# An Antibody Fv on the Edge Strand and Last Helix of a NifU-Family Protein

The most distinctive residue at this site is a glutamate near the end of the target's last helix, where loops from both antibody chains meet. The target is a bacterial SUF system NifU family Fe-S cluster assembly protein, one of a family that helps build iron-sulfur clusters. The binder is an antibody Fv, with a heavy and a light chain.

Target sequence: MELDNINSLYNDILIEHYQRPFNKKIIENYNIKQEGINPSCGDELELYLKINNQKVEDLSFQGKGCSVSIASASIMCYLISTLKEYNIKDIKDLIDNIIDYIKGKIEYENIFNENFRELKQEFQDLLALKDIYKIPVRLKCALLSWITLKEILEELT

Starting Fv, heavy and light chains: VH: QVQLVQSGAEVKKPGASVKVSCKASGYTFTNYAMHWVRQAPGQRLEWMGWIIIGIDITRYSQKFQDRVTITRDTSTTTAYMELSSLRSEDTAVYYCALGERKEVFTPIDIWGQGTMVTVSS VL: DIVMTQSPDSLAVSLGERATINCKSSQSVFLDVIQRNLLAWYQQKPGQPPNLLIYWASTRASGVPDRFSGSGSGTDFTLTISSLQAEDVAVYYCHQYLKGPHTFGGGTKVEIK

Here is the predicted structure of the unmutated complex.
Amino acid sequence: MELDNINSLYNDILIEHYQRPFNKKIIENYNIKQEGINPSCGDELELYLKINNQKVEDLSFQGKGCSVSIASASIMCYLISTLKEYNIKDIKDLIDNIIDYIKGKIEYENIFNENFRELKQEFQDLLALKDIYKIPVRLKCALLSWITLKEILEELT
Amino acid sequence: QVQLVQSGAEVKKPGASVKVSCKASGYTFTNYAMHWVRQAPGQRLEWMGWIIIGIDITRYSQKFQDRVTITRDTSTTTAYMELSSLRSEDTAVYYCALGERKEVFTPIDIWGQGTMVTVSS
Amino acid sequence: DIVMTQSPDSLAVSLGERATINCKSSQSVFLDVIQRNLLAWYQQKPGQPPNLLIYWASTRASGVPDRFSGSGSGTDFTLTISSLQAEDVAVYYCHQYLKGPHTFGGGTKVEIK
């Protein structure tokens, strides 16, 4: 399985998200939809958001492609869905840090500055994406969902 | 078939405000982003701002940010653009226009007929 | 702001001949995550609102005759009318919808020679 060749320490988390992806469905009453495409791996993604009062009430995806792209989208939906009290501007700032982490530019603990400190324990599924940048073809797969969400929030803020 | 019908022409004095309405008919109003674009005589089209109708998020061009307010009323399927502190250079045709639904990266597709606003002293 | 520059300002073309309109953006309008150039072309006839011709730089909108085609990528784009017809007399605008403010080009007036 493709996921078996990525950091064995966290393979179980990736396998879980690939086999039982969180919110891989079309949520009812979404008010934002956006596609994302990574031709390098043949990844296709659609994000569905329900935004109300400048907050993300729900986030889901549909997609096909490599197992890393599906697992990463699942991790994103799982983690971001816990942030219902955060403003979309704050979520966008957090996503910027998460993208830097996946790229290998910062360490896990550096994702969580003073505004996000309480999330460090709850966001540990991100450790499954550690060291993916060391496999360059997988980096775009891992980033697709996160960059798609970032681009949406950038236009809304 | 989606159609946009705008309110009639207006003549205003400098310093006044104008509120242009845009009545939508056809498919679901809340599925669209509505843009406001103006065109002074003989000049290019100028984007003023938009509202994503379903989530009531507005963005304005910085040029107009202090003077423009875009709103919508989903019960009447009508959007409004209000421009305050009018100047003679605000003389233009004002268009409402729809970008296709629920996505943020879609082109403007359906245009209203335009509303001429003349500002003269 | 992304500045859109069109050339020429006006163009006179004989019936049945090719018309070519250029548009240059001050920065790339390519959005990598969707693999599209967010560039559109509009036709505006006197006394009428604009009409969408092309989106994603090269995709014809529904109902647009196949004599209209768009090309280019990144910062350099072209609208081509392969065989100009009398009804094609209009002003043509390029438009970027990548980043707000969603800016338009200065327009190109196409006339029959």

Every structure and outcome described here was computed by a predictive model; none has been tested at the bench. Residues are numbered sequentially along each chain, not by an antibody scheme.

The glutamate is target E155. In the starting model, heavy R59 hydrogen-bonded to its backbone, while heavy V104 and F105 packed against it. Beside the helix runs a target strand, N31 to I37. Heavy I55 packed on its N31 and I32, and the backbone of heavy K102 paired with that of K33. At the far end, the backbone of light V33 paired with that of I37, and its side chain rested on I147 and T148 of the helix.

## Step 1: heavy I57Y + heavy K102H + heavy E103W + light G100R

Three mutations fell in the heavy chain and one in the light. Heavy K102 hydrogen-bonded to the backbone of target Y30 and packed on Y30 and N31, and heavy E103 lay against K33. Heavy I57 made only slight contact around I51 and L156, as did light G100 with E155.

The combination was predicted to be strongly deleterious, so the parent sequence was unchanged. The model could not place the mutated loops reliably, and no new contacts can be read. One plausible factor is that E103W removed a negative charge beside the positive K33, but the four changes cannot be separated.

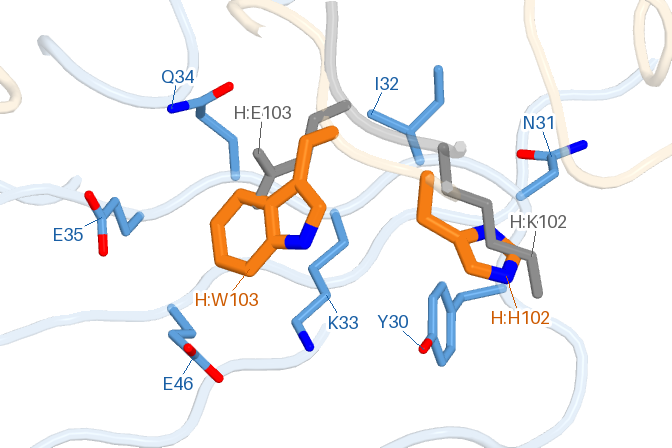
Heavy K102H and E103W near target Y30, N31 and K33, with the old side chains in gray, the new ones in orange and the target's residues in blue. These views use one predicted model apiece and draw its polar contacts as dashes; the description keeps to bonds found in a majority of the models.

## Step 2: heavy F105R

Heavy F105 packed on target Q34, E151 and E155, an aromatic ring set beside two acids. Here it alone was replaced, by arginine.

The modelled interface improved, and F105R entered the parent sequence. R105 formed salt bridges with both E151 and E155 and hydrogen-bonded to the backbone of E151. The likely reason is charge: a positive side chain suits this acidic patch better than a neutral ring.

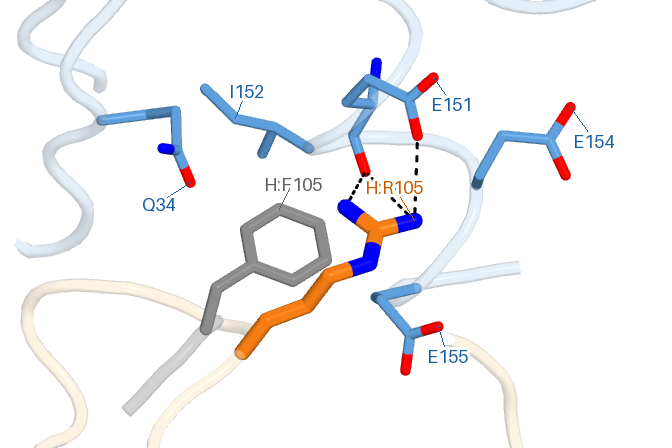
Heavy F105R beside target E151 and E155.

## Step 3: heavy I55R + heavy R101E + light D32N + light L98A

Heavy I55 packed on target N31, I32, I51 and L156. The other three positions did less: heavy R101 had no lasting contact, light D32 sat loosely near I37 and K140, and light L98 brushed E155.

This set was predicted to impair binding severely, and the parent sequence stayed as it was. The predicted placement was too uncertain to show what the new residues touched. I55R put a charge where a greasy side chain had met I32 and I51, which may have contributed, though its share is unknown.

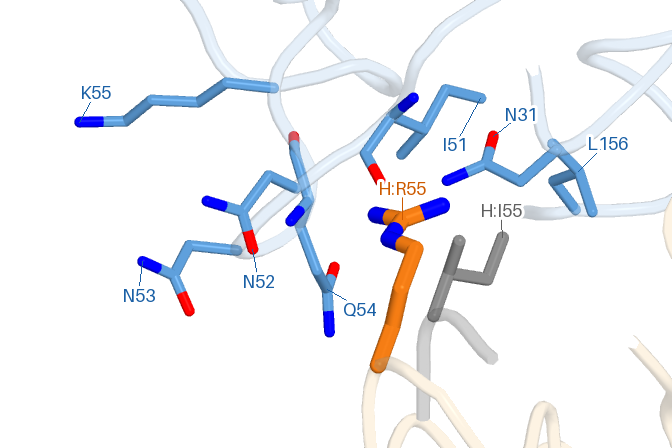
Heavy I55R laid onto the earlier pose, near target N31, I51 and L156.

## Step 4: light D32M

Light D32 was in loose contact with target I37 and K140. This single mutation exchanged its short, acidic side chain for a longer, nonpolar one.

It was predicted to be deleterious and was not kept. M32 retained only a marginal contact with I37. Losing a negative charge near K140 might seem to explain this, but the original contact was weak, and the contacts do not settle the matter.

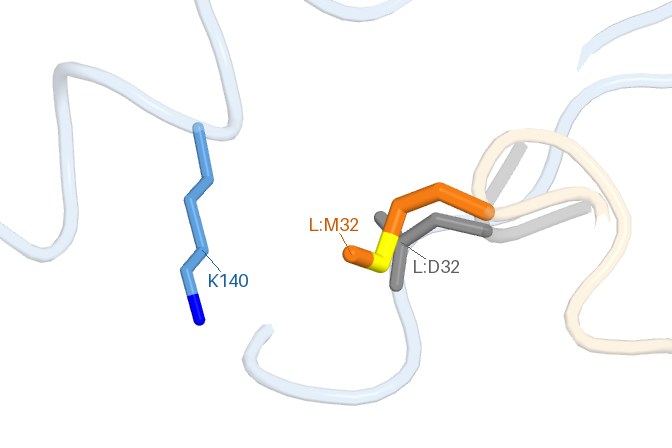
Light D32M near target K140.

## Step 5: heavy I52T + heavy E103S + light L98I

Heavy I52 packed on target I32 and L156, heavy E103 on K33, and light L98 only grazed E155. E103 also had a like charge nearby in target E46.

The modelled interface deteriorated sharply, and the parent sequence was retained. T52 lost I32 and kept a faint touch on L156, S103 hardly reached K33, and I98 had no lasting contact. Elsewhere, light H102 lost its hydrogen bond to E155. The shorter side chains at 52 and 103 probably left contacts unfilled, but the loss cannot be assigned to either one.

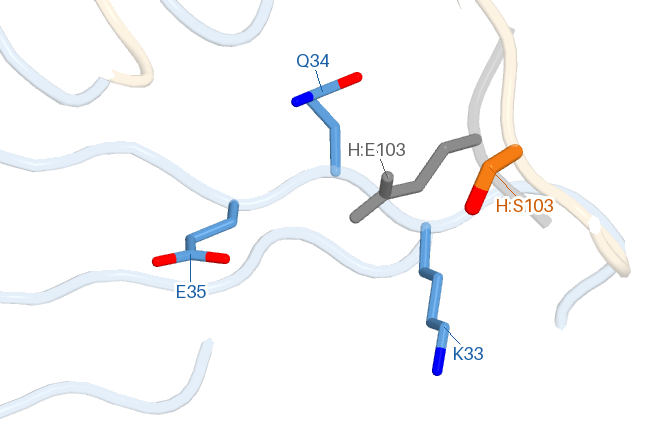
Heavy E103S near target K33.

## Step 6: heavy R105P + light V33N + light R36Q

Heavy R105 held its salt bridges to target E151 and E155. Light V33 packed on I147, T148 and E151 while its backbone paired with I37. Light R36 had no steady contact.

The trio was predicted to be strongly deleterious, leaving the parent sequence in place. No dependable arrangement emerged for the mutated residues. Proline cannot supply the positive charge that R105 offered the two glutamates, a likely but unisolated part of the loss.

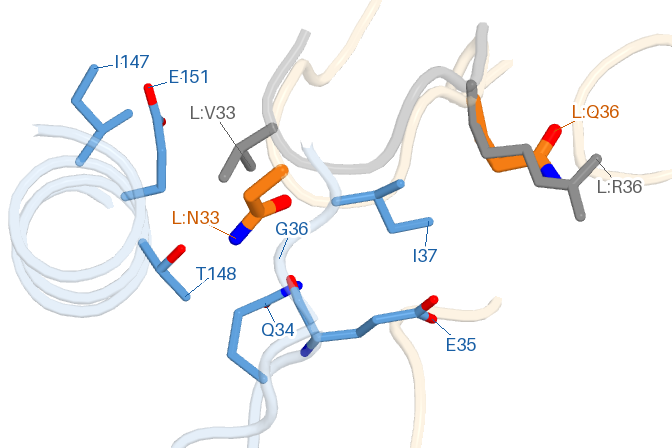
Light V33N and R36Q laid onto the earlier pose, near target I37, I147 and T148.

## Step 7: heavy I55E + heavy V104L + heavy R105G

All three mutations lay in the heavy chain. I55 packed on target N31, I32, I51 and L156; V104 on I32, I152, E155 and L156; and R105 bridged E151 and E155.

Binding was predicted to be greatly impaired, and none of the three was carried forward. The model gave no trustworthy view of the new contacts. I55E would set a charged group against isoleucines, and that mismatch may have mattered, but V104L and R105G came with it.

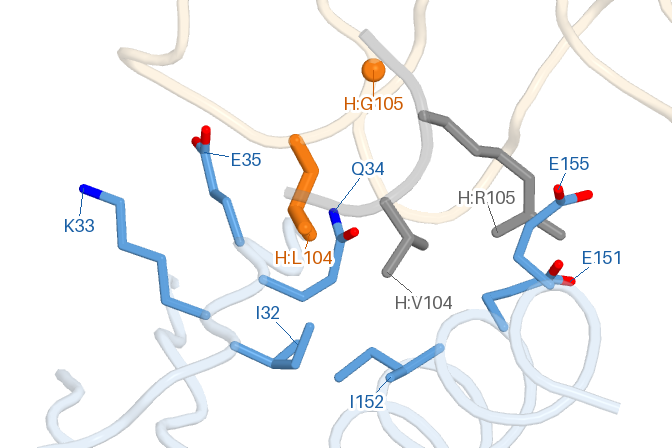
Heavy V104L and R105G laid onto the earlier pose, near target I32, E151 and E155.

## Step 8: heavy I52E + light V33E + light L98Y

Heavy I52 packed on target I32 and L156. Light V33 packed on I147, T148 and E151, and light L98 lay at the margin of E155.

The result was predicted to be far worse than the parent sequence, which was kept. Again the binding position was unresolved. V33E would bring a negative charge close to E151, a probable source of repulsion, although I52E or L98Y could also have been at fault.

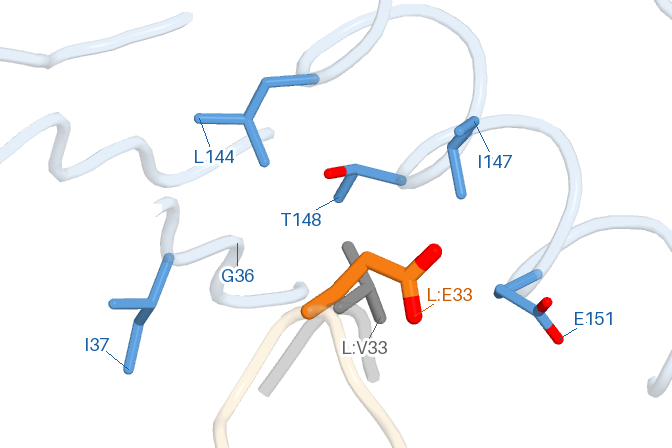
Light V33E laid onto the earlier pose, near target I147, T148 and E151.

## Step 9: heavy I52T + heavy R59K + light I34L

Heavy R59 formed a salt bridge with target E155 and hydrogen-bonded to the backbones of E154, E155 and T157. Heavy I52 packed on I32 and L156, and light I34 on E35.

The combination was predicted to be neutral, and the parent sequence did not change. K59 kept only a hydrogen bond to the backbone of E154, T52 lost I32, and L34 still packed on E35. Light D32, itself unmutated, gained a salt bridge with K140. That gain may have offset the losses.

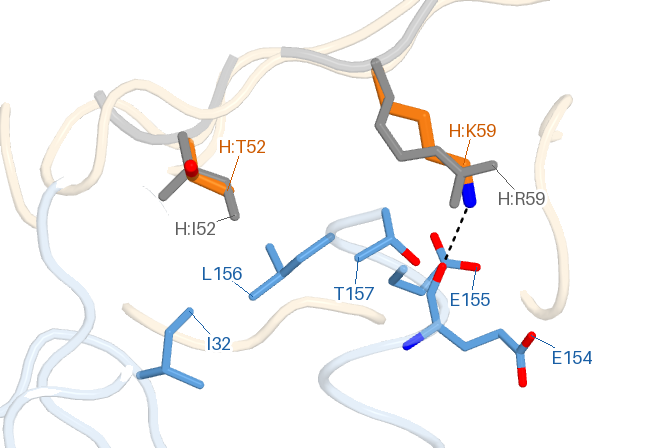
Heavy R59K and I52T near target I32, E154, E155 and T157.

## Step 10: heavy R59K + light I34L + light L98F

Two mutations from the previous step returned, this time with heavy I52 intact and light L98F added. The old contacts were as before: R59 on target E154, E155 and T157, I34 on E35, and L98 slightly on E155.

This set was predicted to be beneficial and became the parent sequence. K59 again hydrogen-bonded to the backbone of E154, L34 packed on E35, and F98 made no more of E155 than L98 had. The D32 to K140 salt bridge appeared here too, so it cannot alone explain the better result. The contacts do not show which change was responsible.

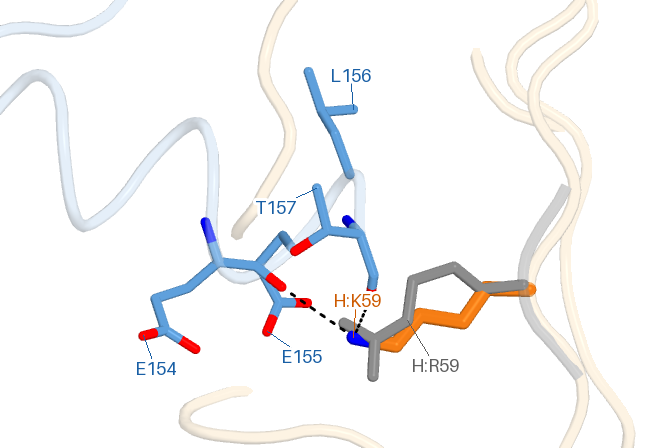
Heavy R59K near target E154, E155 and T157.

## Step 11: light G100R

Light G100 had only slight contact with target E155. Arginine was now placed there by itself.

The change was predicted to be neutral, and the parent sequence kept its glycine. R100 did form a salt bridge with E155 and hydrogen bonds to the backbones of E155 and T157. However, light H102 lost its hydrogen bond to E155, light D32 its bridge to K140, and heavy R105 its hydrogen bond to the backbone of E151. The new attraction was probably paid for by these losses.

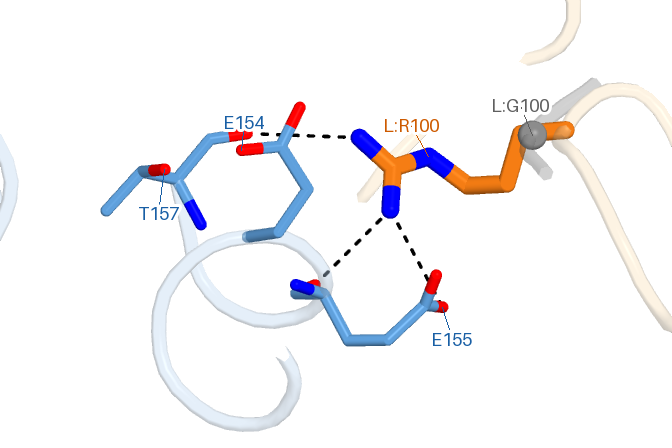
Light G100R near target E154, E155 and T157.

## Step 12: heavy I55Y + heavy K102W + heavy V104M + light Q35F

Heavy I55 packed on target N31, I32 and I51, and heavy V104 on I32, E155 and L156. Heavy K102 hydrogen-bonded to the backbone of Y30, and light Q35 packed on I37 and P39.

The modelled interface deteriorated severely, so the parent sequence stood. No reliable contacts could be assigned to the new side chains. All four were larger or bulkier, and crowding is a reasonable suspicion, but not one that can be pinned to a position.

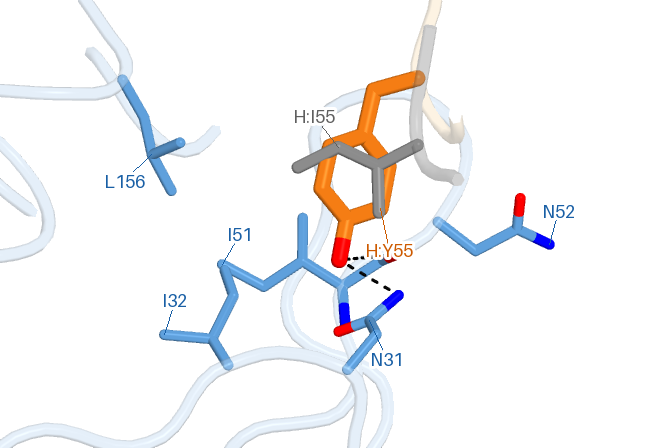
Heavy I55Y near target N31, I32 and I51.

## Step 13: heavy I52Y + light D32S + light V33I + light H102Y

Heavy I52 now barely met target L156. Light D32 bridged K140, light V33 packed on L144 and I147, and light H102 hydrogen-bonded to E155.

Together these were predicted to improve binding, and all four entered the parent sequence. Y52 hydrogen-bonded to the backbone of N31 and packed on I32. I33 packed on Q34, I147, T148 and E151 and kept its backbone pairing with I37, while Y102 kept the bond to E155. S32 gave up the K140 bridge. The larger side chains at 52 and 33 probably filled the surface better, though credit belongs to the set.

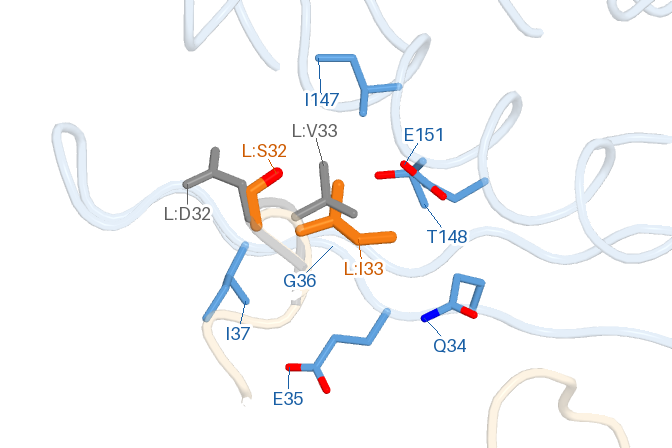
Light V33I and D32S near target I37, I147, T148 and E151.

## Step 14: heavy I55V + heavy K102L + light I33V

Heavy I55 packed on target N31, I32 and I51. Heavy K102 hydrogen-bonded to the backbone of Y30, and light I33 packed on Q34, I147, T148 and E151.

The trio was predicted to be deleterious and was rejected. V55 lost I32, L102 lost its hydrogen bond to Y30 but kept the backbone pairing with K33, and V33 lost Q34. The shorter valines likely covered less nonpolar surface, with the lost hydrogen bond a possible further cost.

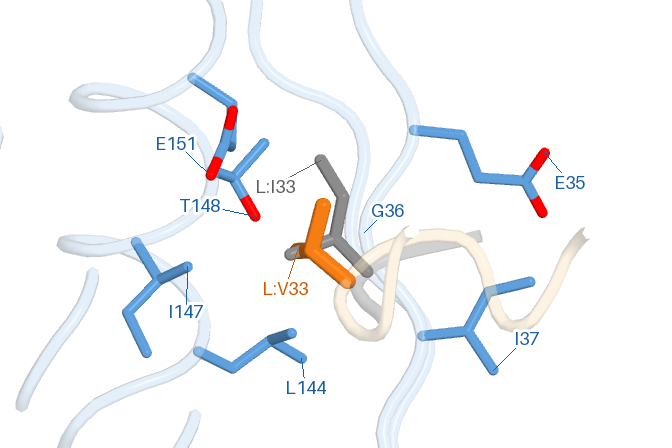
Light I33V near target I37, I147, T148 and E151.

## The final design

The parent sequence from step 13 was the best overall, and was predicted to be far better than the starting Fv.

Final Fv, heavy and light chains: VH: QVQLVQSGAEVKKPGASVKVSCKASGYTFTNYAMHWVRQAPGQRLEWMGWIYIGIDITKYSQKFQDRVTITRDTSTTTAYMELSSLRSEDTAVYYCALGERKEVRTPIDIWGQGTMVTVSS VL: DIVMTQSPDSLAVSLGERATINCKSSQSVFLSILQRNLLAWYQQKPGQPPNLLIYWASTRASGVPDRFSGSGSGTDFTLTISSLQAEDVAVYYCHQYFKGPYTFGGGTKVEIK

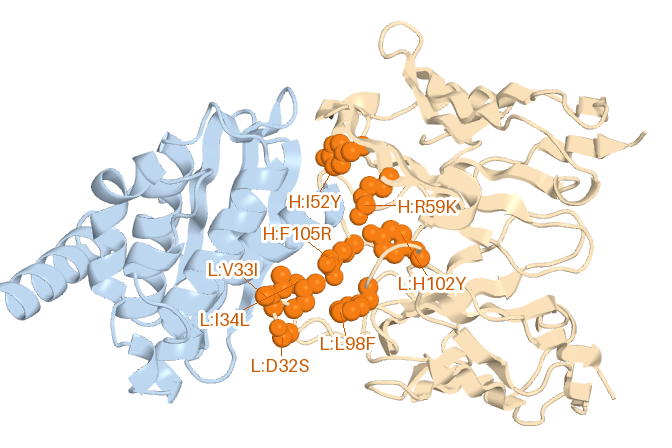
The whole final complex, with the target in pale blue, the binder in pale orange and the side chains that differ from the start as orange spheres.

## What this target wants from a binder

The predictions favored a positive side chain facing target E151 and E155. Arginine at heavy 105 was the clearest case, because it was tested alone; proline and glycine there appeared only in failed combinations. More positive charge was not automatically better, since light G100R was neutral by itself. At heavy 59, lysine was tolerated in place of arginine.

Along the strand, the predictions favored isoleucine at heavy 55, against N31, I32 and I51. Arginine, glutamate, tyrosine and valine all came in sets that lost. Heavy 52 appeared to suit tyrosine, which reached N31 and I32, whereas glutamate came in a failed set and threonine gave mixed results. Keeping K102, E103 and V104 in the heavy chain was also favored, as every set that changed them did worse, though none was tested alone.

At light 33, a nonpolar side chain against I147 and T148 fitted best, with isoleucine favored over valine, while asparagine and glutamate belonged to failed sets. At light 32, methionine alone was unfavorable, and serine was accepted within a winning set. The main things to avoid were charge against the isoleucines of the strand, negative charge near E151, and the loss of the arginine that faces the two glutamates.